Target, the antitoxin HicB from Rothia: MKTDLNVLARPWAGGWELIIDEDNATQVRSLTSARQQVIDYMGTLYPDIDFSTIRVHLIYEKVSEELESARRDLKLAQQKEEEAAAKIREVVRQLRQDGLSLGETAAILEVSKARVQQLQAA

Starting nanobody binder, numbered sequentially along the chain: EVQLVESGGRLVRTGGSLRLSCAASGYTFSIYAMGWFRQAPGKEREVVAAIDWNGGSTWYADSVKGRFTISRDNAKNTVYLQMNSLKPEDTAVYYCARLLFFSESGIGDEVANYWGQGTQVTVSS

Predicted starting complex, target first:
Amino acid sequence: MKTDLNVLARPWAGGWELIIDEDNATQVRSLTSARQQVIDYMGTLYPDIDFSTIRVHLIYEKVSEELESARRDLKLAQQKEEEAAAKIREVVRQLRQDGLSLGETAAILEVSKARVQQLQAA
Amino acid sequence: EVQLVESGGRLVRTGGSLRLSCAASGYTFSIYAMGWFRQAPGKEREVVAAIDWNGGSTWYADSVKGRFTISRDNAKNTVYLQMNSLKPEDTAVYYCARLLFFSESGIGDEVANYWGQGTQVTVSS
């Protein structure tokens, strides 16, 4: 089960303000404590929900646009990689159905026999 | 101030399709999850679909899986609900909502902190 929460982090004199929304904020002295502080705060708001596995995304406004752009690029790259892997798995399946050995399949794909076995198992 | 404005609701025939839009303003749209809810006459409001802040994860009620698709365009501050294979049971006022957080296990209206005015969808026999 995944639960994701974005939290704005703003510095102040005694540490960091952690803003969840207009009505919900908490604070820490160090951002290294932020995840646990958010878990504790959210557990107070929603005591019947287990937040122990929450993914807290800290947003520091001074770099948010560049970081978000980089994250979008990484996600797109991952999607492209997953699409290519699916296409390669389909090619492996077809070559094996046509009777090519692991070795012959590996030669066509320009990968190791071990890699062909991995692609078949996926 | 936070504003959510739904549009696109209308009368459609059974089996038809419809796309709802929700325009958001007054806040940083791209950091919040969004949801579509609906309320049929005489029934409690129920969650229909939800989408995480970056569009990476979605959730659907069992009654709409395979027929409805939630999506978002963070550049346009808009969330959409594409509704296909509509049934009379889909007749309701549909609401767009901003969610405090997203969960793949489902959500209720208790995590929605801002709501649109609603748009009526009517599916005729």
């Amino acid at each position: 089960m995944k639960t994701d929460l974005n939290v704005l982090a703003r510095p102040w004199a005694g540490g960091w303000e952690l803003i969840i929304d207009e009505d919900n904020a908490t604070q820490v002295r160090s951002l290294t404590s932020a995840r646990q502080q958010v878990i504790d705060y959210m557990g107070t708001l929603y005591p019947d929900i287990d937040f122990s596995t929450i993914r807290v995304h800290l947003i520091y406004e001074k770099v948010s646009e560049e970081l978000e752009s980089a994250r979008r690029d990484l996600k797109l790259a991952q999607q492209k990689e997953e699409e290519a892997a699916a296409k390669i798995r389909e090619v492996v399946r077809q070559l094996r159905q046509d009777g090519l050995s692991l070795g012959e399949t590996a030669a066509i794909l320009e990968v190791s026999k071990a890699r062909v076995q991995q692609l078949q198992a996926a | 101030e936070v504003q959510l404005v739904e549009s696109g609701g209308r009368l459609v025939r059974t089996g038809g399709s419809l796309r709802l839009s929700c325009a958001a303003s007054g806040y940083t749209f791209s950091i919040y999850a969004m949801g579509w809810f609906r309320q049929a006459p005489g029934k409690e409001r129920e969650v229909v679909a939800a989408i995480d802040w970056n569009g990476g994860s979605t959730w659907y009620a069992d009654s709409v899986k395979g027929r409805f698709t939630i999506s978002r365009d963070n550049a346009k501050n808009t969330v959409y609900l594409q509704m296909n294979s509509l049934k009379p049971e889909d007749t309701a006022v549909y609401y767009c909502a901003r969610l405090l957080f997203f969960s793949e296990s489902g959500i209720g209206d208790e995590v929605a902190n801002y709501w649109g005015q609603g748009t009526q969808v009517t599916v005729s026999s």

All structures and binding outcomes described here were computed, and none was measured.

## Trial 1: S103T

Binder Ser103, in CDR3, only grazed target Met1, Lys2 and Thr3. The S103T variant's predicted binding paralleled that of the starting design, which remained the baseline. Threonine was equally peripheral, and the loss of neighboring backbone hydrogen bonds to the target carried no evident cost.

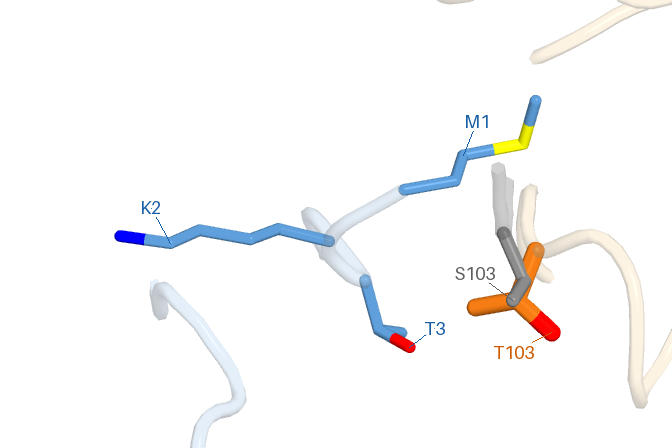
S103T beside target Met1, Lys2 and Thr3, with the old side chain gray, the new one orange and target residues blue. In every panel, a dashed line is a polar contact in that particular model; the text goes by what most predictions agree on, which may be fewer bonds.

## Trial 2: D52N

Binder Asp52, in CDR2, lay close to the like-charged target Asp4. Swapping in D52N was predicted to make a stronger binder, which became the baseline. Asn52 made little contact with Asp4 in this model, so the gain probably came from removing repulsion while keeping a similar shape.

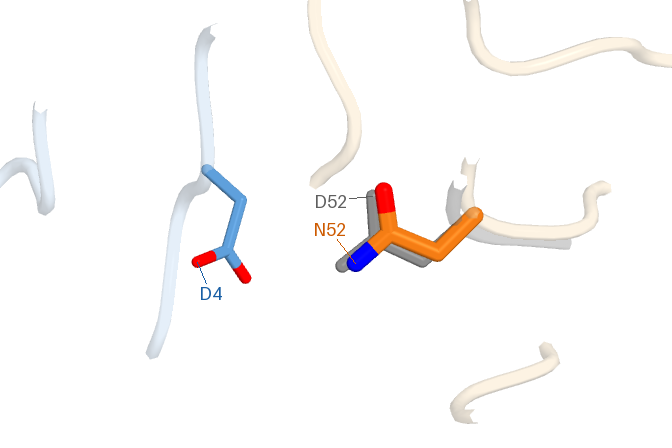
D52N beside target Asp4.

## Trial 3: Y32H/S103Q

Binder Tyr32, in CDR1, hydrogen-bonded to the target's Ile20 backbone and rested against Asp21, while binder Ser103 now bonded to target Thr3. Y32H/S103Q was a predicted impairment and was dropped. Both new side chains merely brushed the target, and either lost hydrogen bond could explain the decline.

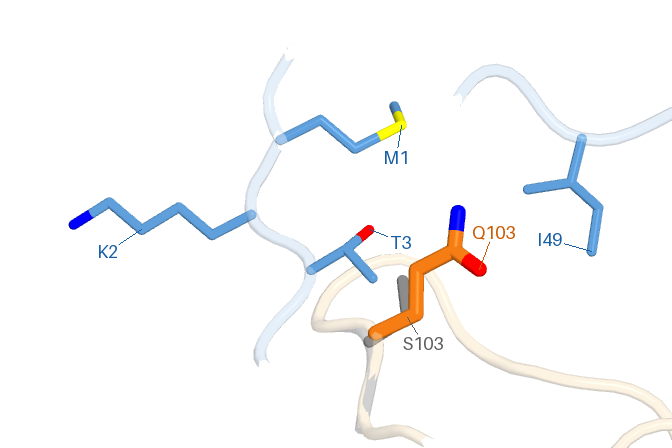
S103Q beside target Met1, Lys2, Thr3 and Ile49.

## Trial 4: I31R

Binder Ile31, in CDR1, lay against target Asn6, Leu8 and Ile59, with its backbone bonded to Asn6. In the I31R variant, predicted recognition equaled the baseline's, and the swap was not kept. Arginine added hydrogen bonds to the target backbone at Asn6, Ile19 and Ile20, perhaps offset by the cost of immobilizing a long, charged side chain.

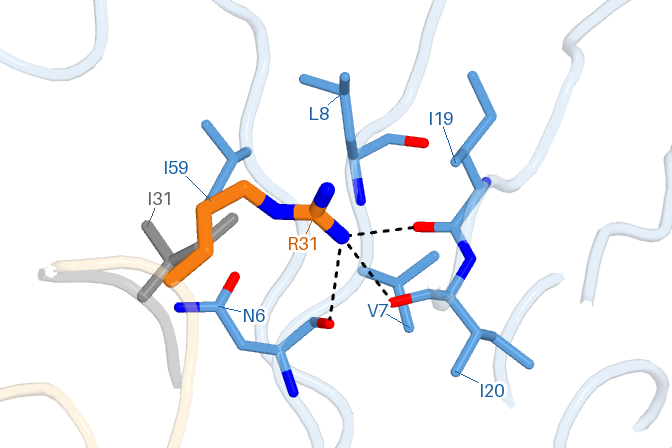
I31R among target Asn6, Leu8, Ile19, Ile20 and Ile59.

## Trial 5: I31L/S103F

These swaps reshaped binder Ile31, which touched target Asn6, Leu8 and Ile59, and removed the Ser103 hydroxyl bonded to target Thr3. The binder bearing I31L/S103F was predicted to stick worse than the baseline and was set aside. Leu31 lost target Ile59. Phe103 met target Met1 and Ile49, but its neighbors lost their backbone pairing with target Lys2 and Asp4, suggesting that the ring displaced the loop.

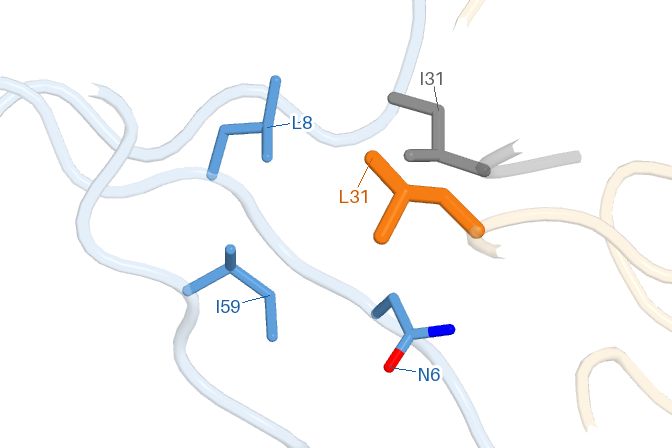
I31L beside target Asn6, Leu8 and Ile59.

## Trial 6: E104Y/E110R

In CDR3, binder Glu104 paired backbones with target Lys2, and binder Glu110 contacted target Tyr46. The E104Y/E110R variant outperformed the baseline in modelled binding, and both swaps were carried forward. The old contacts persisted. Tyr104 also lay along target Thr3 and Asp4 and hydrogen-bonded to Asp4 and Arg55, while Arg110 formed a salt bridge with target Asp48. Replacing acids near an acidic surface plausibly helped, though neither swap was tested alone.

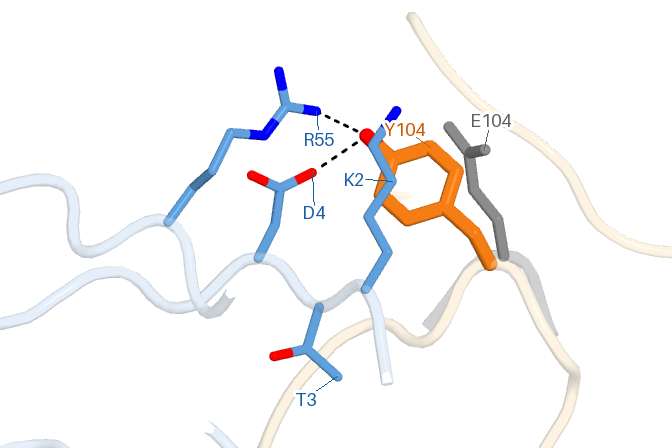
E104Y beside target Lys2, Thr3, Asp4 and Arg55.

## Trial 7: Y104D/R110F

Binder Tyr104 engaged target Lys2 through Asp4 and Arg55, and binder Arg110 held target Tyr46 and Asp48. Introducing Y104D/R110F gave a weaker predicted binder, so the baseline stood. Asp104 kept only the backbone pairing, and Phe110 found no stable partner. Lost packing, the broken salt bridge and an acid near target Asp4 may all have contributed.

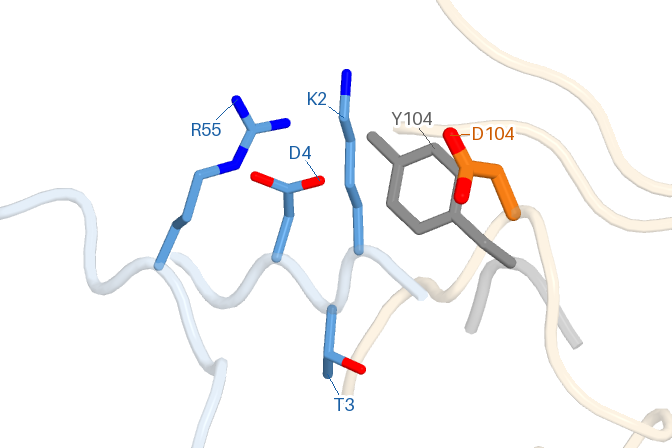
Y104D beside target Lys2, Thr3, Asp4 and Arg55.

## Trial 8: I31R/D109E

Binder Ile31 touched target Asn6 and Ile59, whereas Asp109 in CDR3 had no lasting contact. I31R/D109E was a predicted improvement and became the baseline. Arg31 again bonded to the target backbone at Asn6, Ile19 and Ile20, and now also to the Asn6 side chain, while Glu109 stayed unengaged. Because I31R alone had been neutral, the gain could reflect the altered CDR3 background or an indirect effect of Glu109.

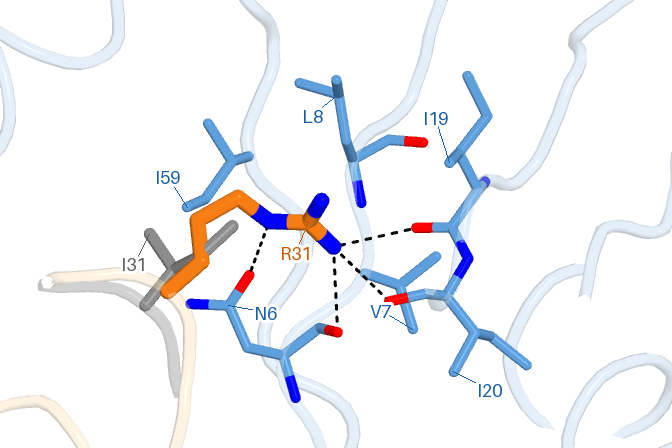
I31R among target Asn6, Leu8, Ile19, Ile20 and Ile59.

## Trial 9: S105E/V111G

In CDR3, binder Ser105 skimmed target Met1, and binder Val111 leaned on target Tyr46. In the S105E/V111G variant, computed recognition improved over the baseline, and both swaps were retained. Glu105 settled against Met1 and hydrogen-bonded to the target's Lys2 backbone, while Gly111 largely gave up Tyr46. A better hold on the target's N-terminus may have outweighed that loss, or glycine may have eased the loop's conformation.

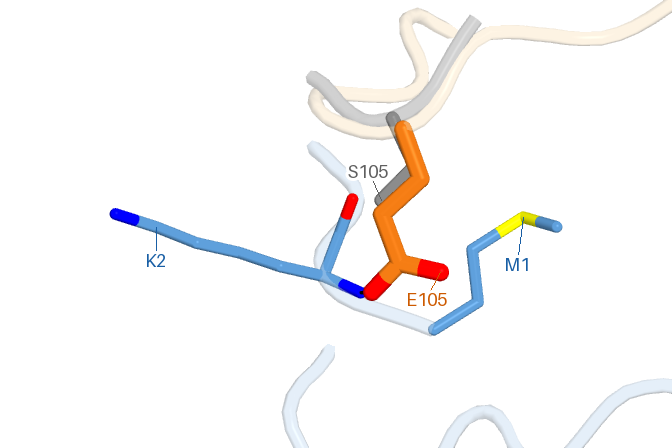
S105E beside target Met1 and Lys2.

## Trial 10: F102V/Y104E

Binder Phe102, in CDR3, paired backbones with target Asp4, and binder Tyr104 covered target Lys2 through Asp4. The binder carrying F102V/Y104E was expected to hold far worse than the baseline and was discarded. Both backbone pairings disappeared, with Val102 shifting to target Met1 and Thr3 and Glu104 left almost free. The loop had apparently slipped along the target strand.

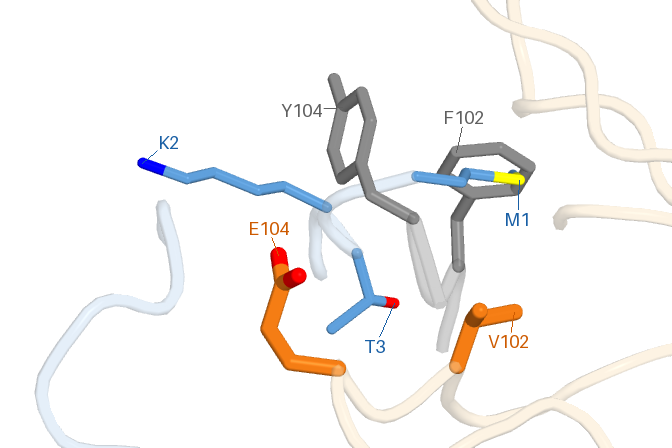
F102V/Y104E beside target Met1, Lys2 and Thr3, with the old binder overlaid on the new pose.

## Trial 11: R31I/Y104E

These swaps restored starting residues at binder Arg31, bonded to target Asn6, Ile19 and Ile20, and binder Tyr104, lying along target Lys2 through Asp4. The R31I/Y104E variant's predicted binding fell far below the baseline's, and it was not kept. Ile31 regained target Ile59 but lacked arginine's side-chain bonds, and Glu104 touched only target Lys2. As in trials 7 and 10, an acid at 104 accompanied a decline, though always alongside another swap.

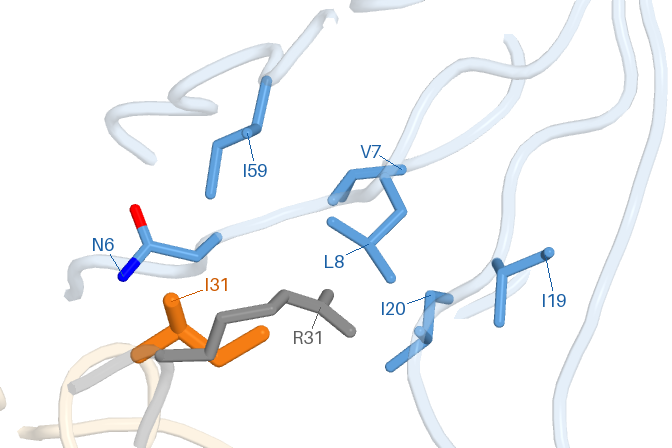
R31I among target Asn6, Leu8, Ile19, Ile20 and Ile59.

## Trial 12: R98H/F102W

Binder Arg98, in CDR3, formed salt bridges with target Asp21 and Glu22, and binder Phe102 paired with the target's Asp4 backbone. Swapping in R98H/F102W left a far weaker predicted binder, and the baseline was unchanged. No reliable pose emerged, so new contacts could not be assigned. Histidine, shorter and mostly neutral, was unlikely to sustain the bridges, and tryptophan may have crowded the loop.

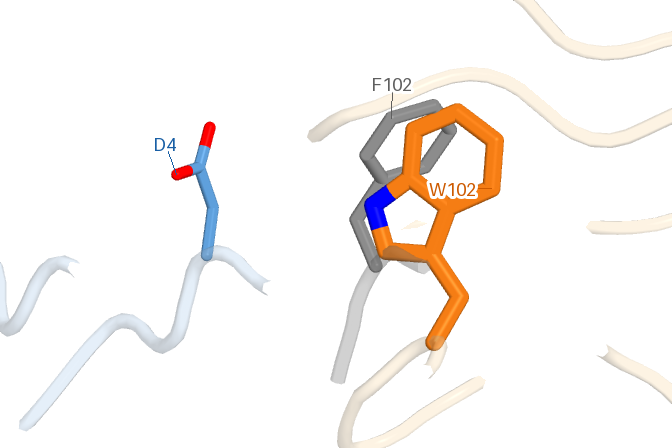
F102W beside target Asp4, with the variant overlaid on the baseline pose.

## Trial 13: N52E/L100N

Binder Asn52 by now hydrogen-bonded to target Asp4, and Leu100 in CDR3 nestled among target Ile20, Asp21, Met42 and Tyr46. N52E/L100N was a large predicted impairment and was dropped. The variant could not be placed with confidence. Glutamate probably restored the repulsion with Asp4, while asparagine put a polar group into a mostly hydrophobic patch.

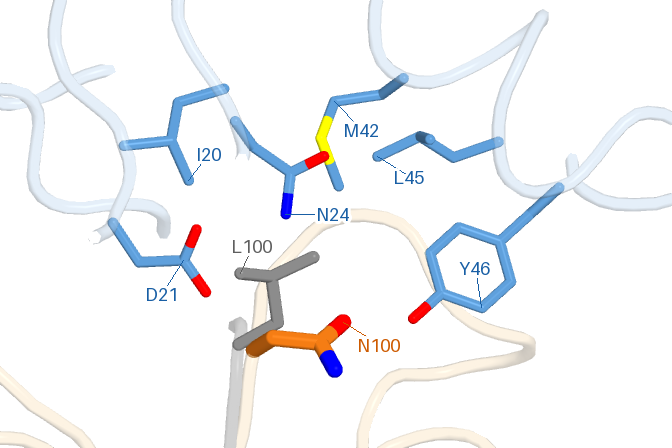
L100N among target Ile20, Asp21, Met42 and Tyr46, overlaid on the baseline pose.

## Trial 14: F101V/F102W

Binder Phe101, in CDR3, sat against target Thr3, Met42, Tyr46 and Phe51, beside the backbone pairing of binder Phe102 with target Asp4. In the F101V/F102W variant, predicted recognition was far poorer, and the baseline stood. The pose was uncertain, but valine was probably too small to replace the ring, and tryptophan may have disturbed the pairing.

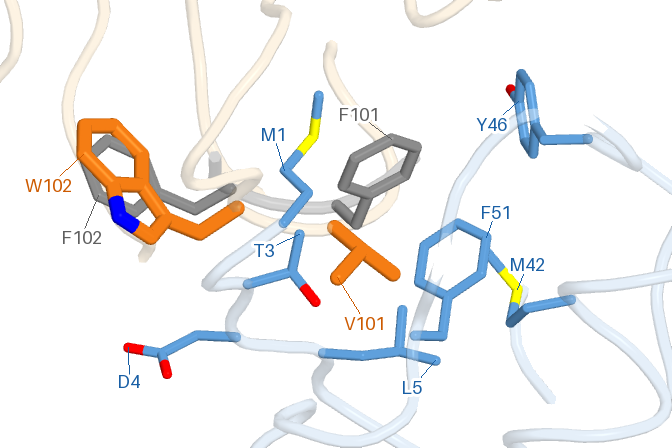
F101V/F102W near target Thr3, Asp4, Met42, Tyr46 and Phe51, overlaid on the baseline pose.

## Trial 15: R31K/W53Y

Binder Arg31 bonded to target Asn6, Ile19 and Ile20, and Trp53 in CDR2 covered target Asp4, Leu5, Asn6 and His57. The binder bearing R31K/W53Y was predicted to stick far worse than the baseline and was set aside. Lys31 lost the Ile20 bond, and Tyr53 bonded to His57 but left Asp4 and Leu5. Though conservative, both swaps reduced coverage of the target, which likely explained the drop.

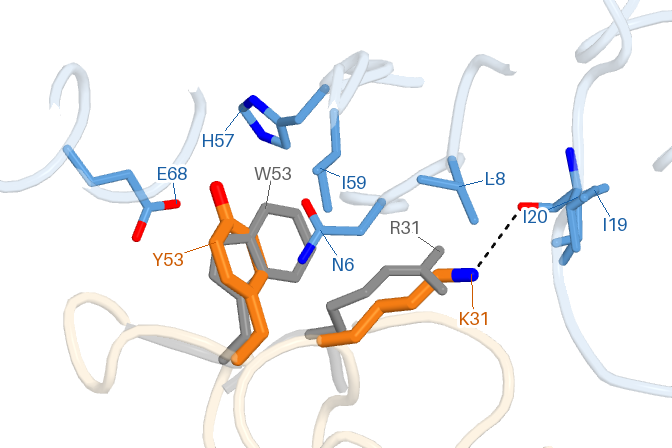
R31K/W53Y near target Asn6, Ile19, Ile20 and His57.

## Trial 16: R31K/G111A

Binder Arg31 linked target Asn6, Ile19 and Ile20, while binder Gly111 scarcely reached target Tyr46. The R31K/G111A variant underperformed the baseline in computed binding and was not adopted. Lys31 touched target Ile59 but made no side-chain hydrogen bonds, and Ala111 remained marginal. Losing arginine's branched hydrogen-bond donor group was the likelier cause, although alanine could have constrained the loop.

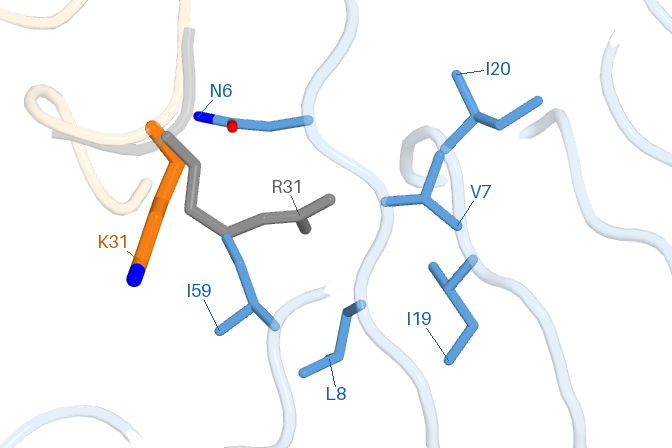
R31K among target Asn6, Leu8, Ile19, Ile20 and Ile59.

## Trial 17: F101T/F102Y

Binder Phe101 occupied the patch around target Met42, Tyr46 and Phe51, and binder Phe102 paired with target Asp4. Introducing F101T/F102Y was predicted to weaken binding greatly, so the baseline remained. No dependable pose was found. Small, polar threonine presumably suited the patch poorly, but its effect could not be separated from tyrosine's.

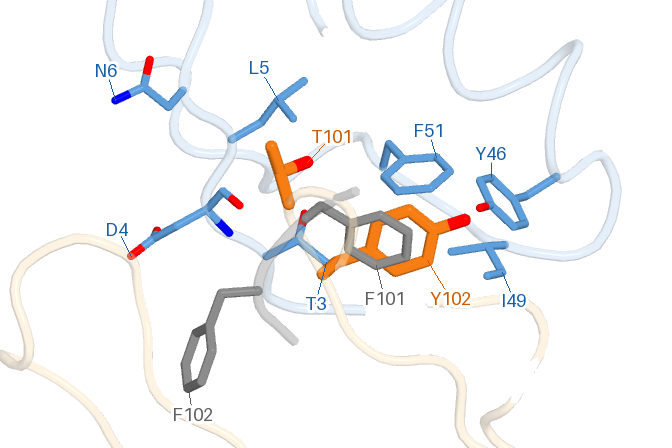
F101T/F102Y near target Thr3, Asp4, Tyr46 and Phe51, overlaid on the baseline pose.

## Trial 18: F102Y/G106R

Binder Phe102 bonded to the target's Asp4 backbone, and Gly106 in CDR3 lightly touched target Met1. F102Y/G106R was a severe predicted impairment and was discarded. Without a trustworthy pose, contacts could not explain the result. The added hydroxyl or the loss of glycine's flexibility may have altered the loop.

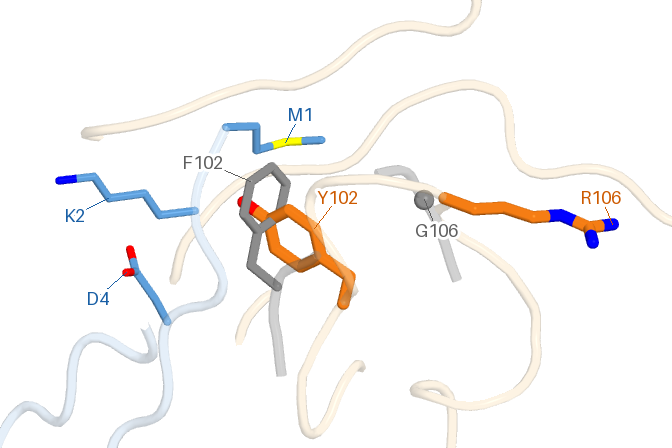
F102Y/G106R near target Met1, Lys2 and Asp4.

## Final design and predicted preferences

The best design came from trial 9 and carried I31R/D52N/E104Y/S105E/D109E/E110R/V111G. It was predicted to bind far better than the starting nanobody, with a confidently modelled interface.

Final sequence: EVQLVESGGRLVRTGGSLRLSCAASGYTFSRYAMGWFRQAPGKEREVVAAINWNGGSTWYADSVKGRFTISRDNAKNTVYLQMNSLKPEDTAVYYCARLLFFSYEGIGERGANYWGQGTQVTVSS

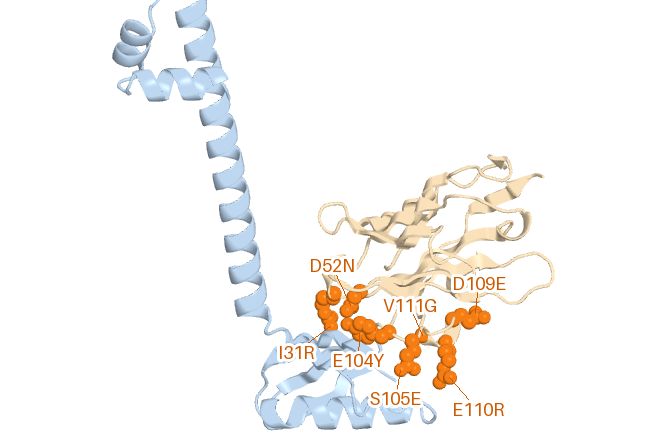
The final complex, with the target pale blue, the binder pale orange and side chains differing from the start as orange spheres.

The predictions favored large hydrophobic side chains at binder positions 100 and 101, against target Met42 and Tyr46. They also favored a CDR3 backbone paired with target Lys2 and Asp4, with binder Phe102, Tyr104 and Glu105 along that stretch. Binder Arg31 and Tyr32 supplied hydrogen bonds to the target backbone, and Trp53 supplied a broad aromatic face. The target's acids were best met by neutral asparagine at binder position 52, facing Asp4, and by arginines at 98 and 110, facing Asp21/Glu22 and Asp48 respectively.

The predictions disfavored acids at binder positions 52 and 104, lysine at 31, smaller or polar residues at 100 and 101, bulky residues at 103, and every tested replacement of Phe102. Apart from D52N, these preferences rested on paired swaps or modelled contacts, so the share of each position remained uncertain.